Changes to an antibody Fv against a DUF1659 domain-containing protein

The starting design was an antibody Fv that sat, mainly through its light chain, against a helix and neighbouring strand of a DUF1659 domain-containing protein from Caballeronia hypogeia. All structures and binding outcomes here were computed, with no measured affinities behind them.

Target sequence: MNATITSHQTAANGDPELHVFTFQVDGDGVPRSQQVTVRTARVLARELDNRTALDALMRAIASAQPSDYDALVGTRYEDT

Starting design: VH: EVQLQQSGTVLARPGTSVKMSCKASGYTFTDHEMHWVKQRPGQGLEWIGSINPSNGNTNYKQKFKGKAKLTAVTSASTAYMEVNSLTNEDSAVYYCTRQLKKRALAYWGQGTLVTVSA VL: DIQMTQTTSSLSASLGDRVTIGCRASQDIDIYVNWYQQKPDGAVRLLIYYSEIIHSGVPSRFSGSGSGTHFSLTISNLEQEDIGTYFCHQRHDGISTFGSGTKLEIK

Here is the predicted structure of the unmutated complex.
């Protein structure tokens, strides 16, 4: 399985935790898109329990500074 | 694939006990907590309790303390729930479900129907 | 125990509709809400965990949002197979509670 960040949307009120990332999950079929807020990614990064593509994606979002969020777009994460 | 296979339908008399099983496959049984959920006919889902198979530690909803007993046999990859002192209020479908992360319930058994009648 | 309230007990909608199901927690639970679907035959599956994460194998037309005390599940492009009852759920200090459920019917 892999996950790729496809876009970043800023929060209208400037709150970094309300920024939204869209990502595409692909492994065995038609790719599917879903979204996550920075807040949720930070929560999930604290509960990492394996080495999945999704966990790596959440860790990358949680560890980035807001000024670097756009630079994450296009990054691909894979299961290890 | 993760699978939870529950024991079959039970017809029981009031005042007796029932012990039902949930056999797990497709994952390391001791790595994940097992939860039990009750559903009476036409009603919603009601959480009963959970067990950590690695150490036997349990949590119960207050109303089920002393009423339900959760156990696990790691060599058989099987969790059990015993419900004692059965009344009509215990007639329900009982589900086992495996924990995901610290707070979610990802995989569900097919349910065990328990009917208590005089 | 934290109470989870679903004020809408049943909902009727047409194929292709966008429907939203709400859930309210009796205290701030951050993002720790999960959503389950129960099919008419009794089968239960996880749809969304931690407010917005779509569980593996769940169609992307399901989405979730919310934090604090107000949460929602949205089904876009409603399909016949979406008939069932939807429950929100939380776990705090080892104790879980479910909402009372919202039954979805296709008219």

Residues are numbered sequentially along each chain, not by an antibody scheme. Light-chain CDR-L1 lay against target Arg39, Thr40 and Val43, while CDR-L2 spanned the strand at Gln34 to Thr37 and the helix as far as Glu47. Heavy-chain CDR-H3 reached target Glu47, Asp49 and Asp55. Each step started from the best design so far and was compared with it.

Step 1. Light-chain Ile53Gly removed a CDR-L2 side chain that rested on target Val36, Thr40 and Leu44. Predicted affinity was far lower, and the change was dropped. No reliable pose emerged, suggesting that the interface needed nonpolar bulk here.

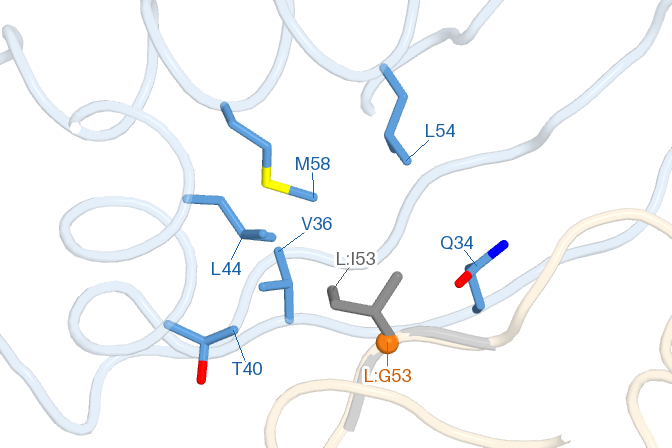
Light-chain Ile53Gly is laid onto the earlier pose near target Val36, Thr40 and Leu44, with the old side chain gray, the new residue orange and target residues blue. Here and below, any dashes link polar atoms that lie close in one sampled model; the text counts only contacts that most of the models share.

Step 2. Light-chain Asp30Tyr and Tyr32Ser altered CDR-L1, where the aspartate formed a salt bridge with target Arg39 and the tyrosine touched Val43. The pair came out behind in the prediction and was discarded. Tyr30 lay against target Arg39 and Val43, Ser32 made no lasting contact, and heavy-chain Lys102 left target Glu47. Losing either the charge pair or the ring at position 32 could have been responsible.

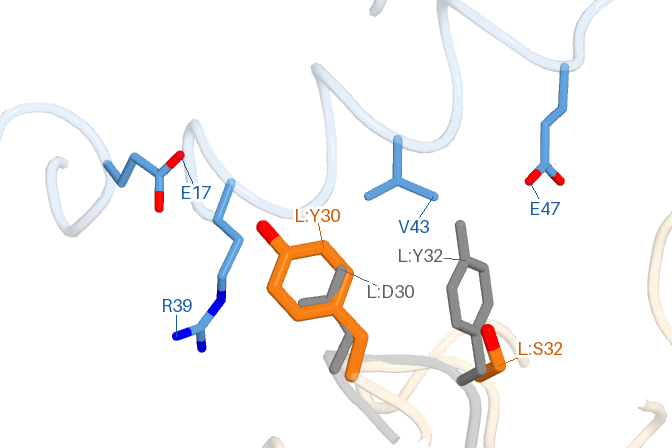
Light-chain Asp30Tyr and Tyr32Ser are shown with target Arg39, Val43 and Glu47.

Step 3. Light-chain Ile31Tyr replaced a CDR-L1 residue nestled against target Arg39, Thr40 and Val43. It was predicted to destabilize the complex severely and was not kept. The binder could not be placed with confidence, perhaps because the ring was too large to fit against the helix.

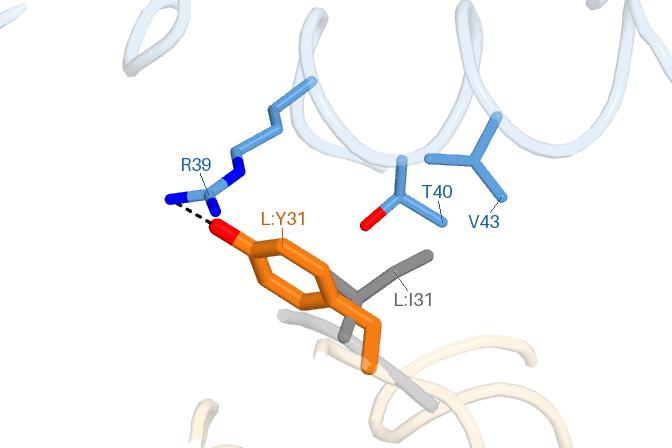
Light-chain Ile31Tyr appears beside target Arg39, Thr40 and Val43.

Step 4. Heavy-chain Lys101Tyr replaced a CDR-H3 lysine salt-bridged to target Asp49 and Asp55, while light-chain Asp93Asn changed a CDR-L3 residue with no persistent contact. Together they were predicted to be neutral, and neither was retained. Tyr101 touched target Leu44 and hydrogen-bonded to Asp55, possibly offsetting the lost salt bridges. Asn93 stayed out of contact.

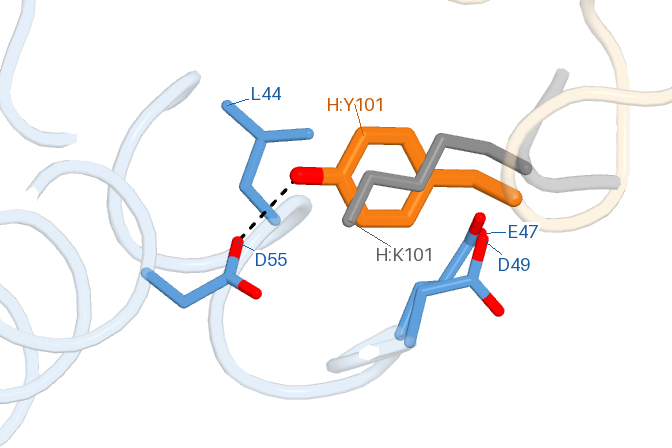
Heavy-chain Lys101Tyr is shown with target Leu44, Asp49 and Asp55.

Step 5. Heavy-chain Lys101Arg changed the same salt-bridging lysine, alongside light-chain Glu52Ile in CDR-L2. The glutamate had touched target Val36 and hydrogen-bonded to Thr40 and to the side chain and backbone of Thr37. The pair was predicted to diminish binding and was dropped. The pose shifted: Arg101 bridged only to target Asp49, and Ile52 met target Leu44 and made a backbone hydrogen bond to Gln34. Losing the threonine bonds was a plausible cause, though neither change was tested alone.

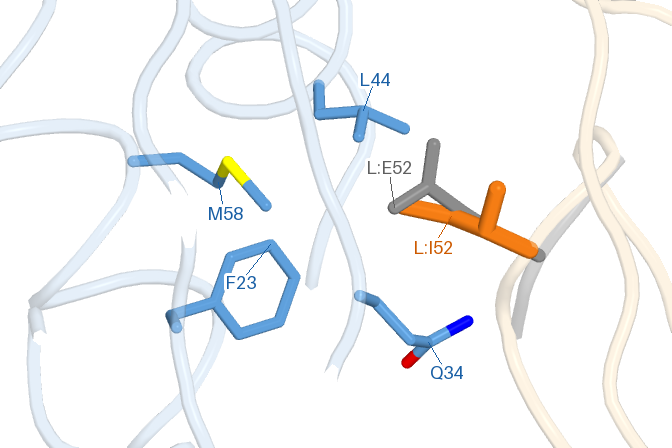
Light-chain Glu52Ile appears near target Gln34 and Leu44, with the old binder laid onto the new pose.

Step 6. Light-chain Ile31Val trimmed one carbon from the side chain facing target Arg39, Thr40 and Val43. Predicted affinity was higher, and this became the best design so far. Val31 still touched target Arg39 and Val43, light-chain Ser67 settled against Arg39, and light-chain Glu52 lost its contact with target Val36. The smaller branched side chain may have let the loop sit more comfortably on the helix.

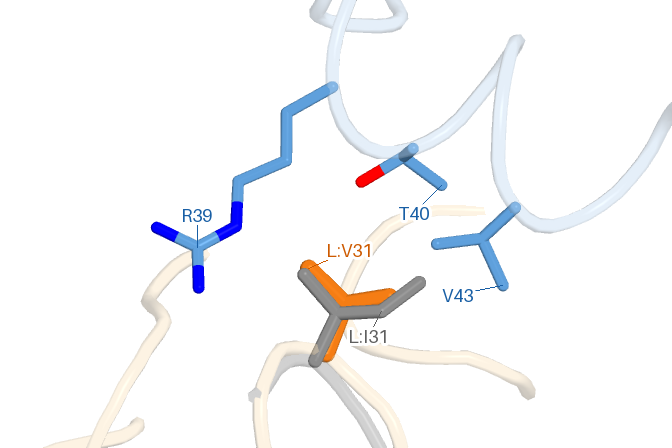
Light-chain Ile31Val is shown against target Arg39, Thr40 and Val43.

Step 7. Heavy-chain Asn57Glu added a negative charge at a CDR-H2 position without stable target contact. The prediction was essentially unchanged, so the asparagine stayed. Glu57 found no partner either, probably being too far from the interface.

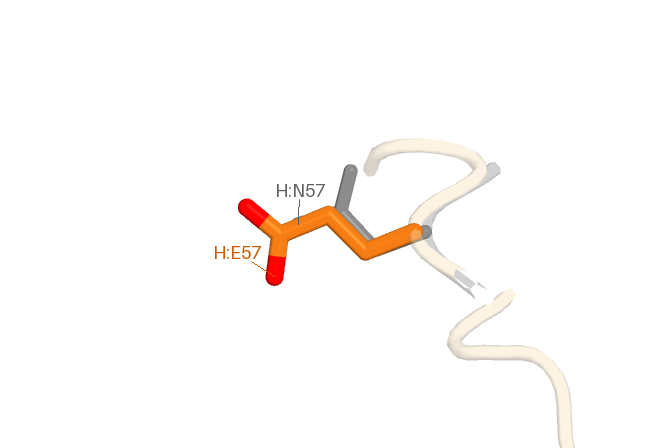
Heavy-chain Asn57Glu is shown with no target residue close enough to draw.

Step 8. Light-chain Tyr50Leu removed a CDR-L2 ring that lay across target Val43, Leu44 and Glu47 and hydrogen-bonded to Glu47. It was predicted to be strongly deleterious and was discarded. Leucine kept the two nonpolar contacts but lost target Glu47. Heavy-chain Lys101 also lost its salt bridge to target Asp55, and Lys102 its backbone hydrogen bond to target Glu47. The tyrosine's reach and hydroxyl likely helped hold both chains in place.

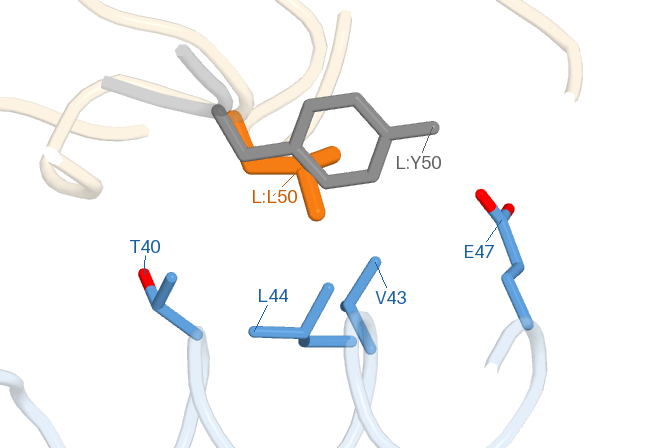
Light-chain Tyr50Leu appears with target Val43, Leu44 and Glu47.

Step 9. Light-chain Glu52Gln neutralized the side chain hydrogen-bonded to target Thr37 and Thr40. It came out behind in the prediction and was not kept. Gln52 made the same contacts, and light-chain Val58 gained a backbone hydrogen bond to target Arg32. The contacts therefore did not explain the loss, although a carboxylate may accept stronger hydrogen bonds than an amide.

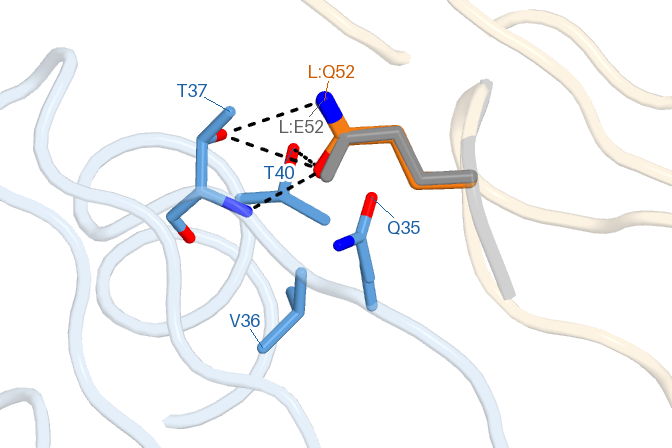
Light-chain Glu52Gln is shown beside target Thr37 and Thr40.

Step 10. Heavy-chain Lys101Gly removed the lysine then paired with target Asp55, and light-chain Ile53Leu reshaped the side chain on target Val36, Thr40 and Leu44. Together they were predicted to boost binding, and both were carried forward. Leu53 touched target Leu44 and Leu54, while Gly101 had no regular partner. Target Glu47 gained contact with light-chain Tyr32 and lost it with heavy-chain Lys102. Leucine may have fitted the nonpolar patch better, but its contribution could not be separated from the glycine's.

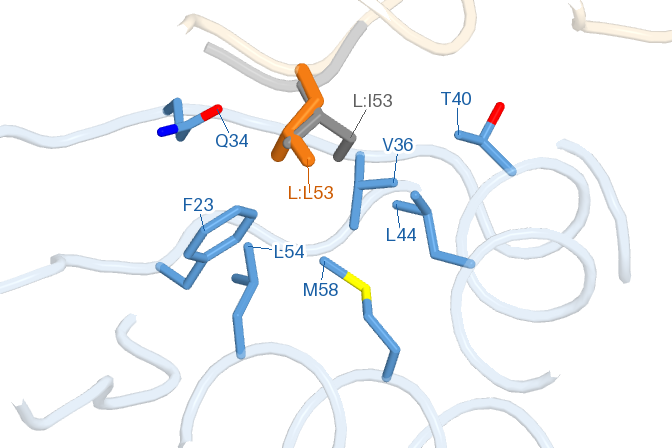
Light-chain Ile53Leu appears among target Phe23, Val36, Leu44 and Leu54.

Step 11. Light-chain Val31Ile and Tyr32Phe changed a valine touching target Arg39, Thr40 and Val43 and a tyrosine touching Val43 and Glu47. The pair came out level in the prediction and was set aside. Ile31 met target Val43 and Leu44, and Phe32 kept the ring's contacts. Light-chain Glu52 lost its hydrogen bonds to target Thr37, while heavy-chain Lys102 gained one to the backbone of target Arg46, so gains and losses may have cancelled.

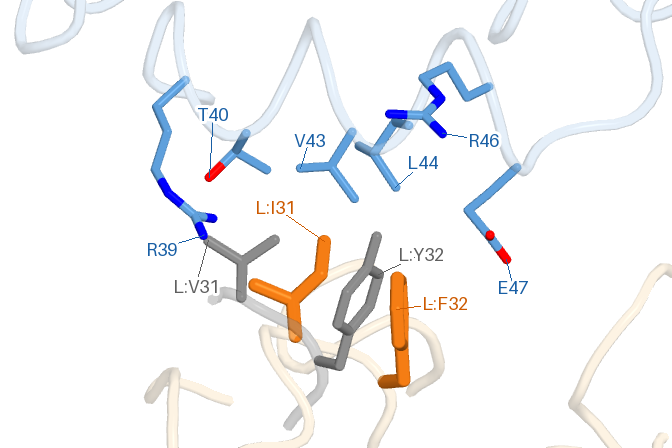
Light-chain Val31Ile and Tyr32Phe are shown with target Val43, Leu44 and Glu47.

Step 12. Light-chain Ser51Asp changed a CDR-L2 residue that made no sustained target contact. Predicted affinity stayed about the same, and the serine was kept. Asp51 also went unpartnered, suggesting that this position faced away from the target despite its engaged neighbours.

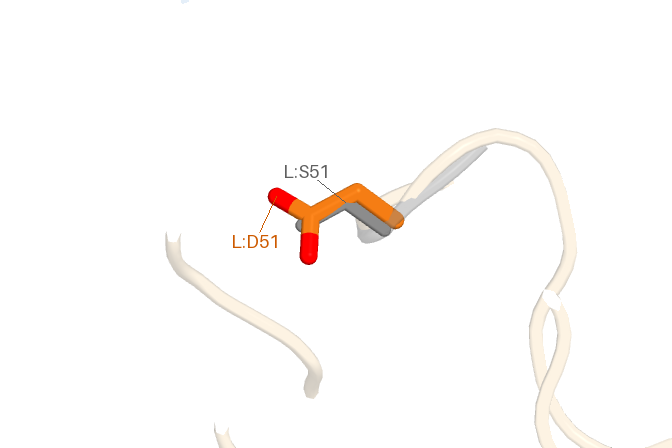
Light-chain Ser51Asp appears without any target residue near enough to draw.

Step 13. Light-chain Leu53His put a polar ring where leucine met target Leu44 and Leu54. The variant came out far behind in the prediction and was dropped. It had no dependable pose, probably because histidine suited this nonpolar patch poorly in both shape and polarity.

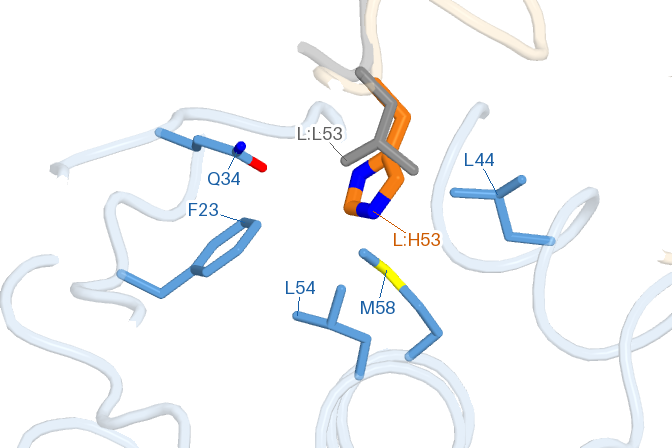
Light-chain Leu53His is shown near target Phe23, Leu44, Leu54 and Met58.

Step 14. Light-chain Ile29Lys replaced a CDR-L1 residue with no consistent target contact. It was predicted to stabilize the complex and was carried forward. Lys29 did not engage the target either, but light-chain Tyr32 traded target Glu47 for Thr40, and light-chain Val31 drew back from target Arg39 and Val43. Light-chain Leu53 reached target Phe23, and heavy-chain Lys102 regained target Glu47. The benefit was presumably indirect, perhaps through a reshaped loop.

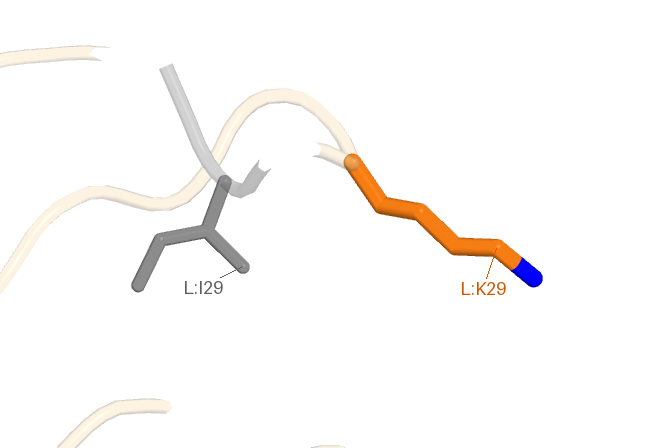
Light-chain Ile29Lys is shown with the old binder laid onto the new pose and no target residue close enough to draw.

Step 15. Light-chain Val31Ile and Tyr32Phe were tried again, now that the valine only grazed target Arg39 and the tyrosine covered Arg39, Thr40 and Val43. They were predicted to be neutral and were not adopted. Both new residues reproduced the old contacts, suggesting that the tyrosine's hydroxyl mattered little here.

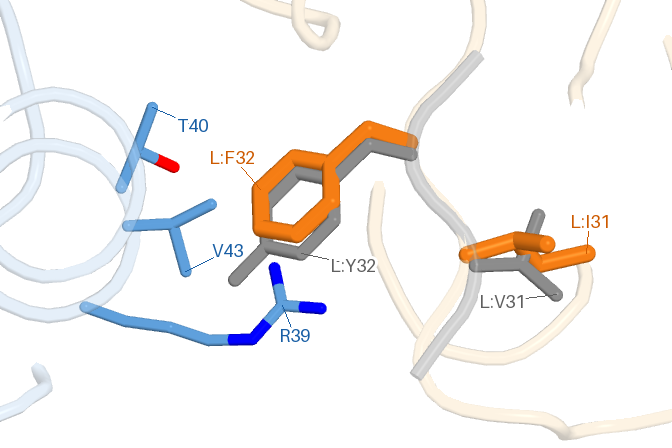
Light-chain Val31Ile and Tyr32Phe appear beside target Arg39, Thr40 and Val43.

Step 16. Light-chain Tyr32Lys exchanged the ring on target Arg39, Thr40 and Val43 for a flexible, charged side chain. Predicted binding hardly moved, and the tyrosine stayed. Lys32 lay along target Thr40 and Val43 and hydrogen-bonded to Thr40, so its long carbon chain and amine may together have stood in for the ring.

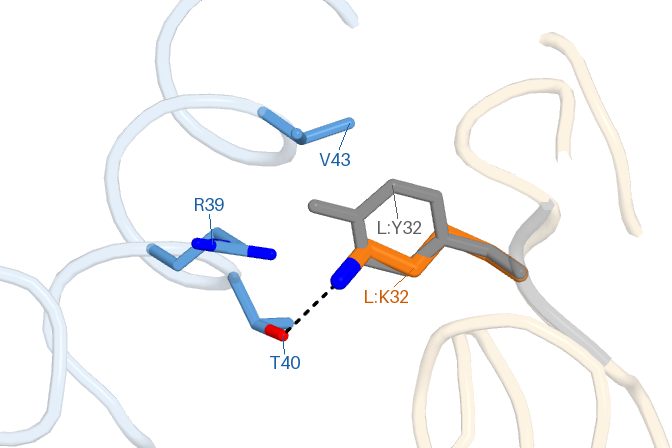
Light-chain Tyr32Lys is shown against target Arg39, Thr40 and Val43.

The best design overall came from step 14 and carried light-chain Ile29Lys, Ile31Val and Ile53Leu with heavy-chain Lys101Gly. It came out far ahead of the start in the prediction, with a confidently modelled interface.

Final design: VH: EVQLQQSGTVLARPGTSVKMSCKASGYTFTDHEMHWVKQRPGQGLEWIGSINPSNGNTNYKQKFKGKAKLTAVTSASTAYMEVNSLTNEDSAVYYCTRQLGKRALAYWGQGTLVTVSA VL: DIQMTQTTSSLSASLGDRVTIGCRASQDKDVYVNWYQQKPDGAVRLLIYYSELIHSGVPSRFSGSGSGTHFSLTISNLEQEDIGTYFCHQRHDGISTFGSGTKLEIK

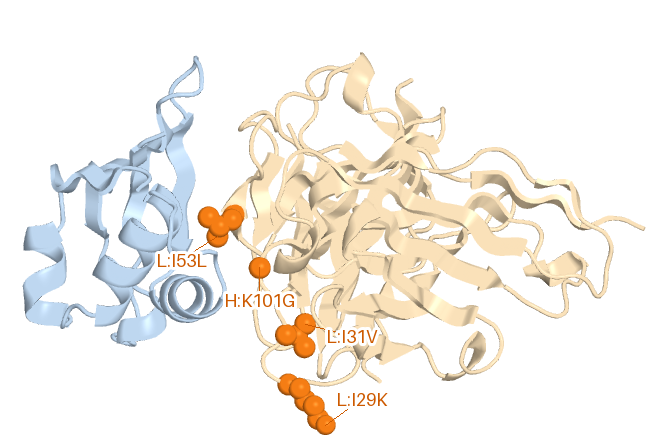
The whole final complex is shown with the target pale blue, the binder pale orange and the side chains that differ from the start as orange spheres.

The predictions favored an interface carried by light-chain CDR-L2: tyrosine at 50 to cover target Val43 and Leu44 and bond to Glu47, glutamate at 52 for target Thr37 and Thr40, and an aliphatic residue such as leucine at 53 against target Phe23 and Leu44. In CDR-L1 they favored lysine at 29 and a compact valine at 31, while position 32 tolerated tyrosine, phenylalanine or lysine against the helix. The final interface also had a backbone hydrogen bond from light-chain Ile54 to target Gln34, and salt bridges from light-chain Asp30 to target Arg39 and from heavy-chain Arg103 to target Glu47, whereas heavy-chain Lys101 appeared dispensable. On the light chain, the predictions argued against a bulky ring at 31, leucine at 50, loss of the charge at 52, glycine or histidine at 53, and giving up Asp30 and Tyr32 together.